# A minibinder for isopentenyl-diphosphate delta-isomerase

A cysteine near the C-terminus marks one edge of a largely helical site on isopentenyl-diphosphate delta-isomerase from Bacteroidota. Beside it lies a nonpolar patch rimmed by polar side chains, and against this surface sits a 74-residue minibinder. All structures and outcomes here come from computed predictions, not from measurements of affinity.

Target sequence: MMDSVILVDENDNAIGIMEKMEAHEKGQLHRAFSVIVFNSQGEMLIQKRAATKYHSGGLWTNACCSHPTPKEEIELTVRKRLRYEMGIELSPQFVYKFVYQTNLDQNLIEHEVDYVFRGIYDGEPVVNVEEVEAWKFISMADLANEMAANPDQYTYWFKLMVNHPEFQYLVCNQ

Starting binder: MKFETLQEMVDFILDMKEKAKTKKEKKRFLRMVENFNFVLVVGGGKAYGFDASPEELQKAIELFQKMIDELRAQ

Predicted structure:
């Protein structure tokens, strides 16, 4: 009950709620969000997930991601999660959404309408060490080269995100 | 931003490199070529409106990486 996600139909209309694990077990389409953060030099903020997380621990990924709750507006959830994980006070702006489905280990299915939020931040994050092992700002060129050379050091969804046309258009125009 | 061919993109970048004279302009150019390199490596140029062969892409990526390395050393 406490870890519920918002179920949606194919037009992104809210149709109910479901416990998070159950939604992934059943492959139910639900809302999620991803936060991408750049500094004024065009470098992307990436985090290394804490090694103790149940999945994808020790892997590099975007600034943060999670699921909106039915009890508050997604923008507030985004702001709270970014503060909780990265110590950043920012109101990132929605830039695009996309739907994807992928199989995860253990017969789980990720089926999400992912709302992508973008922010600009020139300070240093103050990370929550229970969630985040390391962070850095990385140029887009270095990120591309490192992911190509060591793809298994990056989360599955982050690799999916950087290969998405809308993400590439965002980089083209910054 | 769109290009008809990879060569058109390369020509644009070379022109922008020539025009970048001040330290501020070179930093801006560095950011631009880093972003272009990302799109070539990840998307093969499709976000800029063209396709290119792997051989052509590799040559351009190497050129852009050389520019990046040189600018970072300044």
């Amino acid at each position: 009950m406490m870890d519920s996600v918002i179920l949606v139909d194919e037009n992104d209309n809210a149709i109910g709620i479901m416990e998070k694990m159950e939604a992934h077990e059943k492959g139910q389409l639900h809302r999620a969000f991803s936060v991408i953060v750049f500094n004024s030099q065009g470098e992307m903020l990436i985090q290394k997930r804490a090694a103790t997380k149940y999945h994808s621990g020790g892997l590099w990924t975007n600034a943060c991601c999670s699921h909106p709750t039915p009890k508050e507006e997604i923008e507030l959830t985004v702001r709270k999660r970014l503060r909780y994980e990265m110590g950043i006070e920012l109101s990132p702006q929605f830039v695009y959404k996309f739907v994807y489905q992928t199989n995860l280990d253990q017969n789980l299915i990720e089926h999400e309408v992912d709302y992508v939020f973008r922010g600009i931040y020139d300070g240093e994050p103050v990370v929550n060490v229970e969630e985040v092992e390391a962070w850095k700002f990385i140029s887009m060129a270095d990120l591309a080269n490192e992911m190509a050379a060591n793809p298994d050091q990056y989360t599955y969804w982050f690799k999916l995100m950087v290969n998405h046309p809308e993400f590439q258009y965002l980089v083209c125009n910054q | 931003m769109k290009f008809e061919t990879l060569q058109e993109m390369v020509d644009f970048i070379l022109d922008m490199k020539e025009k970048a004279k001040t330290k501020k302009e070179k930093k801006r150019f560095l950011r631009m070529v880093e972003n272009f390199n990302f799109v070539l490596v990840v998307g093969g140029g499709k976000a800029y409106g063209f396709d290119a062969s792997p051989e052509e892409l590799q040559k351009a990526i190497e050129l852009f990486q050389k520019m990046i390395d040189e600018l970072r050393a300044q």

The binder's second helix supplies most of the starting interface. Its Phe38 rests among target Met140, Ala144, Val162, Phe167 and Val171, while Val39 and the loop residue Tyr48 meet the target's Cys172. Binder Arg31, Gln65 and Arg72 make polar contacts around the rim.

## 1. Leucine at 41

With leucine in place of Val41, the mutant scores far below the starting design. On the second helix, valine lies against target Ala144, whereas leucine leaves the binder without a reliable placement. The longer side chain may need more room than this close approach allows.

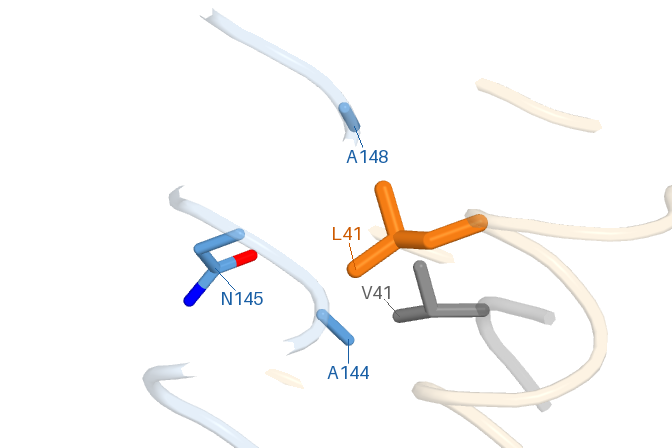
Leucine (orange) in place of Val41 (gray), with target Ala144, Asn145 and Ala148 (blue). Each close-up shows one of several predicted models, with close polar atoms joined by dashes; a bond that most other predictions lack is treated as absent in the text.

## 2. Lysines at 31 and 34, tyrosine at 38

Lysines in place of Arg31 and Glu34, with tyrosine in place of Phe38, make a much poorer predicted binder. Originally Arg31 hydrogen-bonds to the backbone of target Ser40, Glu34 touches target Ala141, and Phe38 fills the nonpolar patch. The mutant's position is uncertain. Burying a hydroxyl could be costly, but any of these swaps may be responsible.

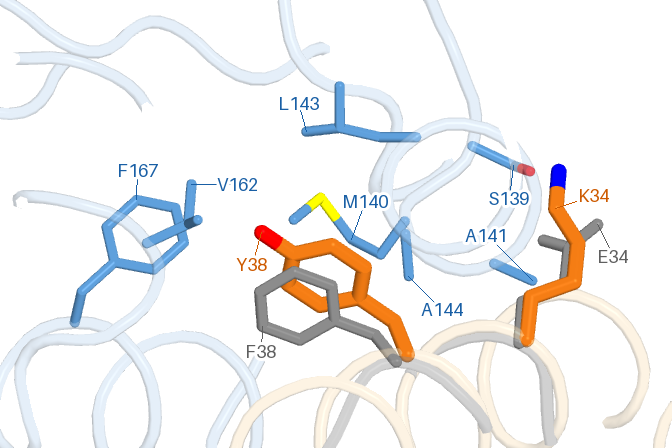
Tyrosine in place of Phe38 and lysine in place of Glu34, overlaid on the earlier pose, with target Met140, Ala141 and Phe167.

## 3. Glycine at 31, tyrosine at 34, leucine at 37

This mutant has glycine in place of Arg31, tyrosine in place of Glu34 and leucine in place of Asn37, and it ranks far lower. The old residues meet target Ser40 through Gly42 and Ala141; no dependable arrangement emerges for the new ones. Glycine removes a side chain and may loosen the helix, though its share is unknown.

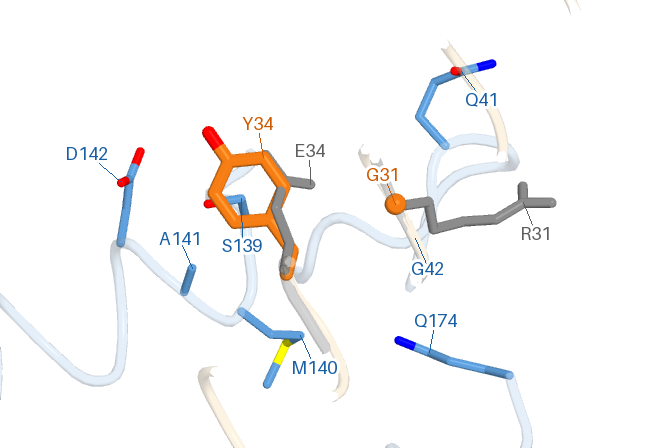
Tyrosine in place of Glu34 and glycine in place of Arg31, overlaid on the earlier pose, with target Gln41, Gly42 and Ala141.

## 4. Asparagine at 72

Asparagine in place of Arg72 is expected to reduce affinity sharply. From the third helix, arginine forms a hydrogen bond with target Ser139 and a salt bridge with target Asp142. Short, neutral asparagine probably cannot reproduce that pairing, and the model no longer settles on a complex.

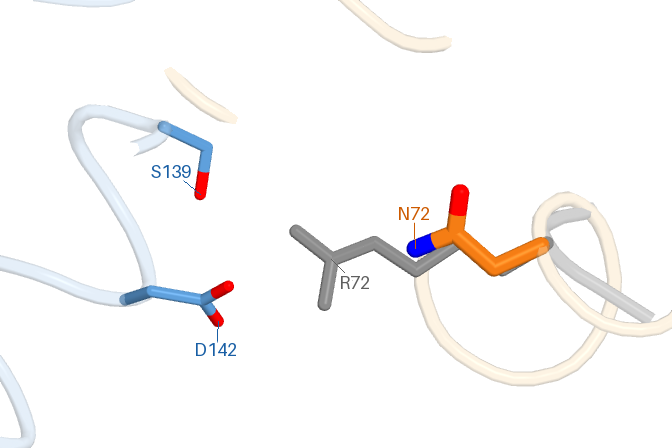
Asparagine in place of Arg72, overlaid on the earlier pose, with target Ser139 and Asp142.

## 5. Alanine at 35, isoleucines at 38 and 48

With alanine in place of Asn35 and isoleucines in place of Phe38 and Tyr48, predicted binding is greatly reduced. The original residues cover target Val171, the nonpolar patch and Cys172, while the mutant cannot be placed with confidence. Smaller side chains plausibly leave that surface poorly covered.

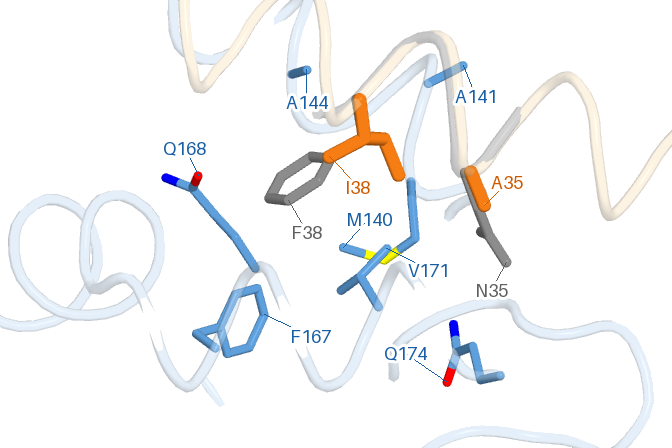
Isoleucine in place of Phe38 and alanine in place of Asn35, overlaid on the earlier pose, with target Met140, Phe167 and Val171.

## 6. Leucine at 31

Leucine in place of Arg31 scores far below the running best, still the starting design. Arginine lies along target Gln41 and Gly42 and bonds to the Ser40 backbone. Leucine's side chain cannot hydrogen-bond, and the docking becomes doubtful. This lone swap suggests that arginine's reach or polar tip matters.

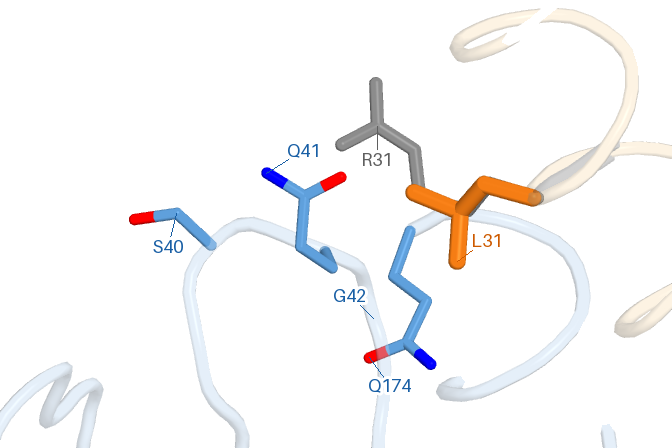
Leucine in place of Arg31, overlaid on the earlier pose, with target Ser40, Gln41 and Gly42.

## 7. Tyrosines at 42, 68 and 72

Tyrosines in place of Val42, Ile68 and Arg72 give a far poorer predicted binder. Beforehand, Val42 meets target Asn163, Ile68 grazes target Ala141, and Arg72 pairs with target Asp142. Afterwards no contacts can be trusted. Losing the salt bridge could suffice, although added bulk may contribute.

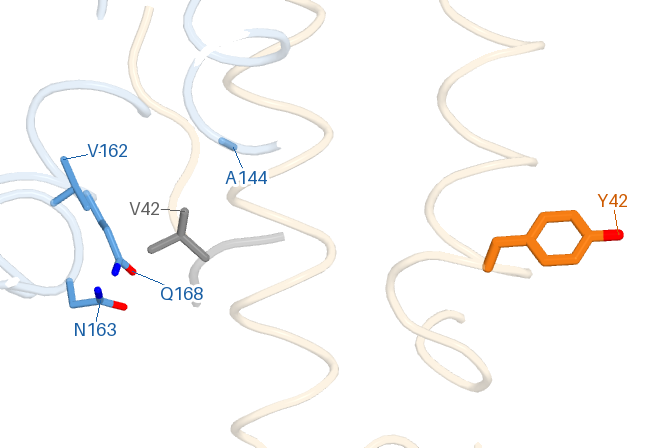
Tyrosine in place of Val42, overlaid on the earlier pose, with target Ala144, Val162 and Asn163.

## 8. Lysine at 34, phenylalanine at 37, leucine at 38

Carrying lysine in place of Glu34, phenylalanine in place of Asn37 and leucine in place of Phe38, the mutant ranks much lower. The first two positions originally flank target Ala141, and the third occupies the nonpolar patch. The new binding mode is unresolved. Leucine may fill the patch less well than a ring, but its effect is not isolated.

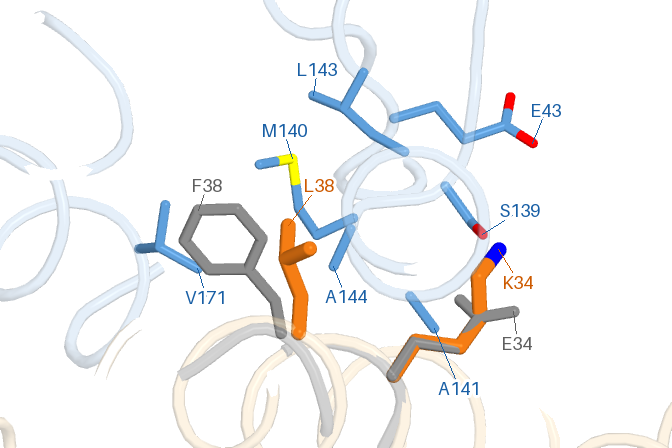
Leucine in place of Phe38 and lysine in place of Glu34, overlaid on the earlier pose, with target Met140, Ala141 and Ala144.

## 9. Lysine at 38

Lysine in place of Phe38 is expected to reduce affinity greatly. The ring's contacts with target Met140, Phe167 and their neighbours give way to an ill-defined complex. The likely costs are lost aromatic packing and a charge introduced into nonpolar surroundings.

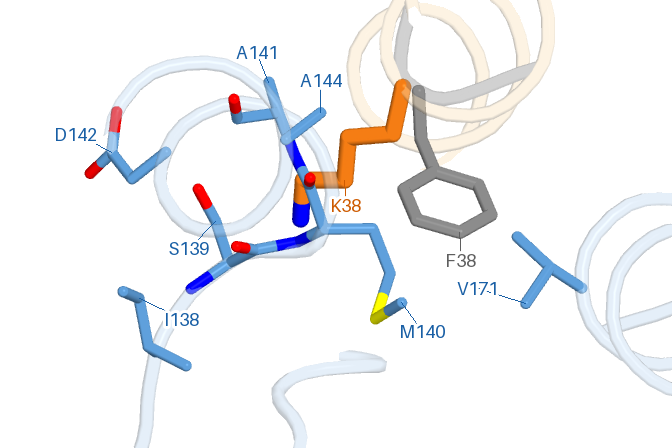
Lysine in place of Phe38, overlaid on the earlier pose, with target Met140, Ala144 and Val171.

## 10. Histidine at 35

Histidine in place of Asn35 scores below the running best. Asparagine touches target Val171, and histidine adds target Phe167 and Gln168, but the binder now sits differently. The added contacts do not explain the decline; perhaps the altered pose fits less well overall.

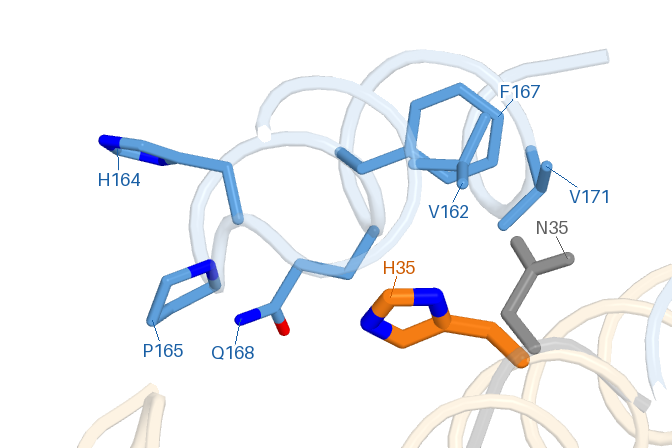
Histidine in place of Asn35, with the old binder overlaid on the new pose, beside target Phe167, Gln168 and Val171.

## 11. Alanine at 35, isoleucine at 47, aspartate at 48

With alanine in place of Asn35, isoleucine in place of Ala47 and aspartate in place of Tyr48, predicted binding is much reduced. Originally Asn35 meets target Val171, Ala47 brushes target Gln168 and Cys172, and Tyr48 leans on that cysteine. The mutant finds no convincing fit. A carboxylate may substitute poorly for the ring, though the swaps cannot be separated.

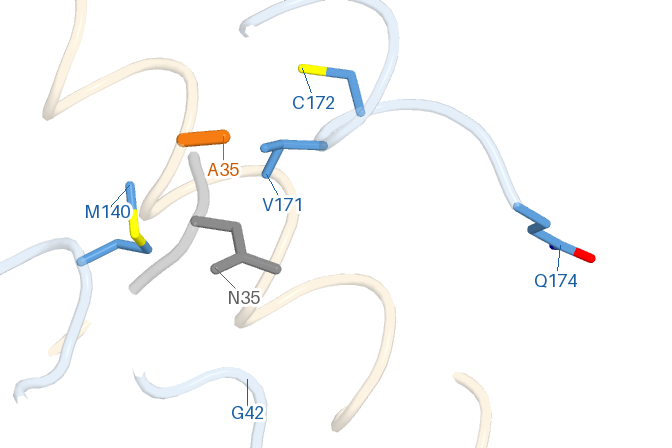
Alanine in place of Asn35, with target Val171 and Cys172.

## 12. Leucine at 39

Leucine in place of Val39 ranks far lower. Valine sits against target Cys172, and with leucine the binder's location becomes uncertain. As at position 41, one extra carbon seems more than the helix face accommodates.

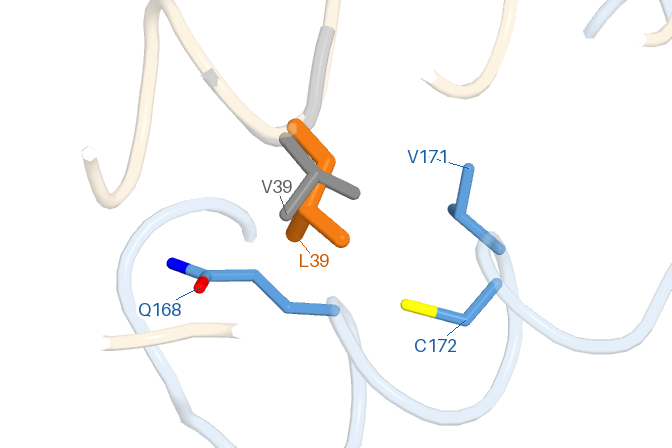
Leucine in place of Val39, overlaid on the earlier pose, with target Gln168, Val171 and Cys172.

## 13. Lysine at 32, arginine at 46, valine at 47

Lysine in place of Met32, arginine in place of Lys46 and valine in place of Ala47 make a far better predicted binder. Neither Met32 nor Lys46 has a lasting target contact, and Ala47 only skims the surface. Now Lys32 hydrogen-bonds from the second helix to the backbone of target Cys172. In the loop, Arg46 bonds to target Asn163, while Val47 rests on target Gln168 and Tyr169 and forms a backbone hydrogen bond with the latter.

Binder Phe36 also gains contact with target Cys172, and Val42 with target Ala144. A broader hold on the rim probably explains the gain, though no single swap can claim it. All three pass into the new running best.

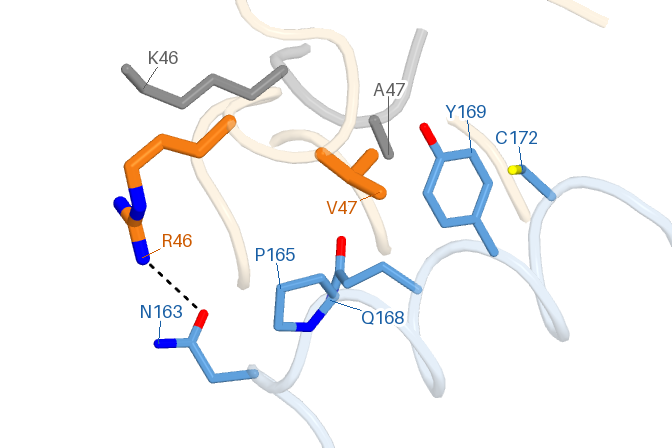
Valine in place of Ala47 and arginine in place of Lys46, with target Asn163, Gln168 and Tyr169.

## 14. Valine at 38, tyrosine at 43, serine at 72

The mutant with valine in place of Phe38, tyrosine in place of Gly43 and serine in place of Arg72 scores far below the new running best. It removes the central ring and the salt bridge, and adds bulk where glycine lightly touches target Asn163 and Gln168. No reliable complex results, and each swap is a plausible cause.

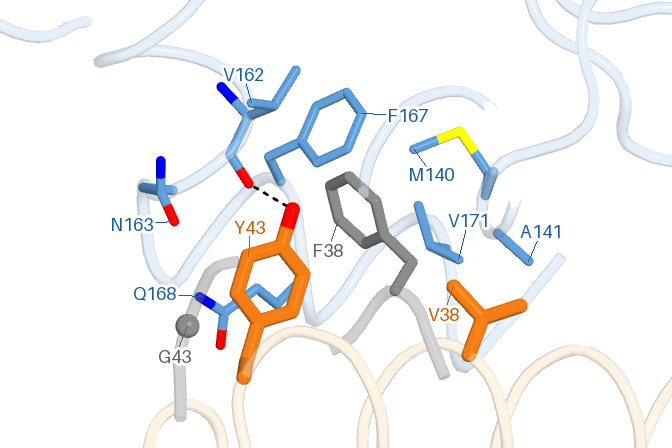
Valine in place of Phe38 and tyrosine in place of Gly43, with target Met140, Asn163, Phe167 and Gln168.

## 15. Serine at 72

Serine in place of Arg72, on its own, is expected to reduce affinity. The links to target Ser139 and Asp142 vanish, presumably because serine is too short and uncharged. Binder Arg31 also loses a bond to the backbone of target Gln174, Asn37 leaves target Ala141, and Phe38 trades target Val171 for Leu143. The milder decline suggests that the other swaps in mutant 14 add to its loss.

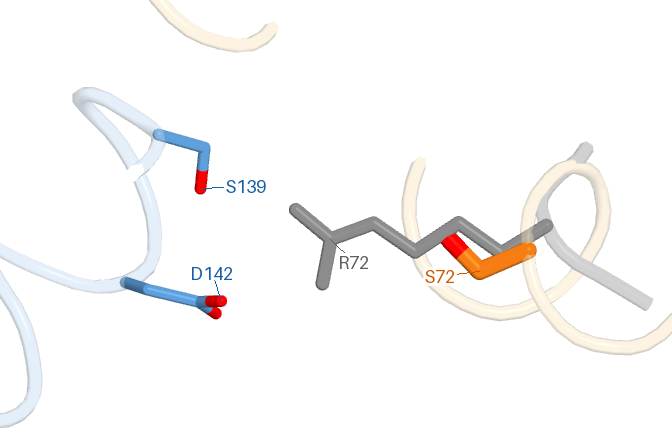
Serine in place of Arg72, with target Ser139 and Asp142.

## 16. Tyrosine at 37

With tyrosine in place of Asn37, predicted binding is improved. Asparagine reaches only target Ala141, whereas tyrosine spreads across Ala141, Ala144 and Asn145 and hydrogen-bonds to the last. A ring with a polar tip appears well matched to small alanines beside an amide.

Binder Phe38 gains contact with target Gln168, although Gln65 gives up its bond to target Asn145 and Arg31 its bond to the target's Gln174 backbone. The swap joins the running best.

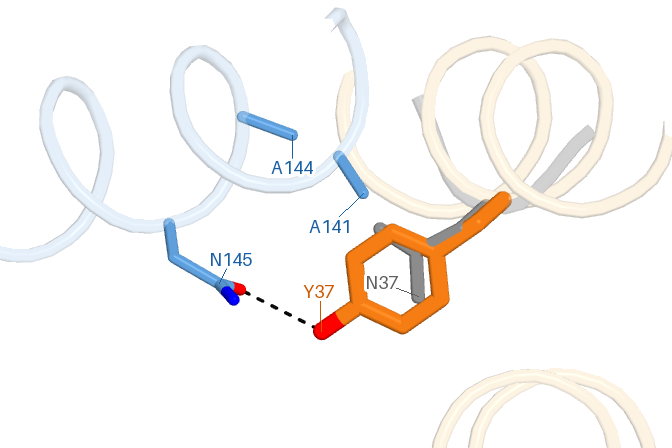
Tyrosine in place of Asn37, with target Ala141, Ala144 and Asn145.

## 17. Aspartate at 37

Aspartate in place of Tyr37 ranks far lower. Only a glancing contact with target Ala141 remains. Binder Phe38 also parts from target Gln168 and Val171, and Arg46 loses its bond to target Asn163. Aspartate is probably too short to cover the alanines, and its charge may be unwelcome near target Asp142.

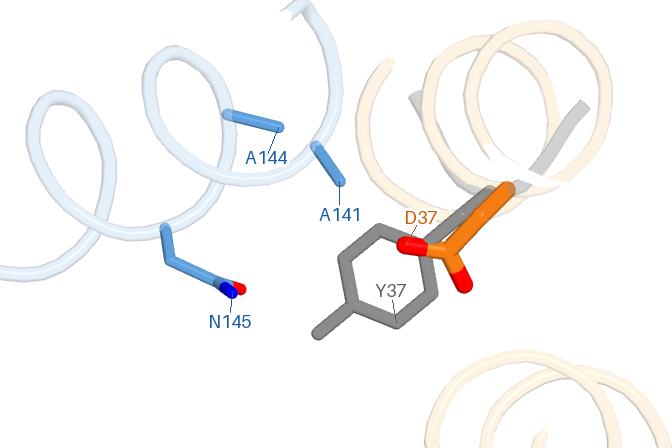
Aspartate in place of Tyr37, with target Ala141, Ala144 and Asn145.

## 18. Serine at 32, arginine at 36, tyrosine at 46

Serine in place of Lys32, arginine in place of Phe36 and tyrosine in place of Arg46 yield a poorer predicted binder. Lys32 bonds to the backbone of target Cys172 and Gln174, and Phe36 touches that cysteine, but neither replacement keeps a steady contact. Position 46 exchanges its bond to target Asn163 for contact with target Pro165, which binder Val47 loses. Binder Gln65 regains target Asn145, while Phe38 leaves target Gln168. Together, the losses apparently outweigh the gains.

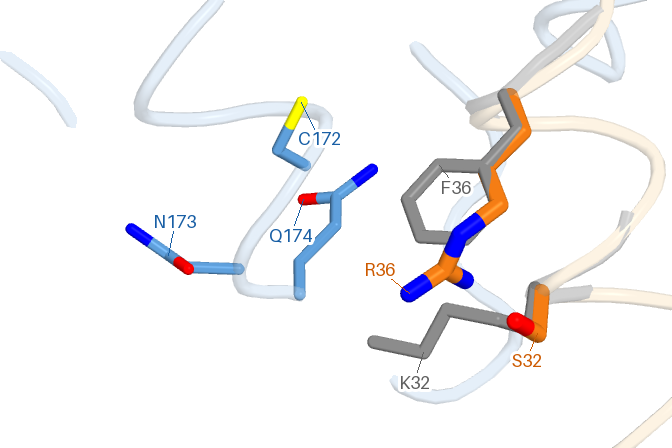
Serine in place of Lys32 and arginine in place of Phe36, with target Cys172, Asn173 and Gln174.

## What the target wants from a binder

The best design overall is mutant 16, which carries Lys32, Tyr37, Arg46 and Val47. It ranks far above the start, and its interface is predicted with confidence.

Final binder: MKFETLQEMVDFILDMKEKAKTKKEKKRFLRKVENFYFVLVVGGGRVYGFDASPEELQKAIELFQKMIDELRAQ

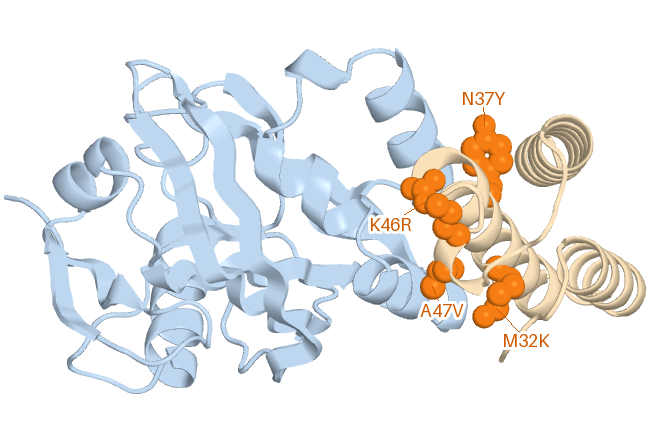
The whole final complex, with the target pale blue, the binder pale orange and side chains that differ from the start as orange spheres.

The predictions favor phenylalanine at binder position 38, in the target patch around Met140 and Phe167, flanked by compact valines at 39 and 41. At 37 they favor tyrosine, which covers target Ala141 and Ala144 and bonds to Asn145. At the rim they prefer long, positively charged hydrogen-bond donors: Arg31 for the target's Ser40 backbone, and Arg72 for its Ser139 and Asp142. Binder Lys32, Arg46 and the small nonpolar Val47, supported as a group, extend the interface along the target's C-terminal stretch.

The predictions disfavor leucine at 31, 39 or 41, histidine at 35, aspartate at 37 and short neutral residues at 72. Every mutant lacking Phe38 ranks far lower, although only lysine is tested there alone. The favored pattern keeps the close-fitting centre intact and adds contacts around its edge.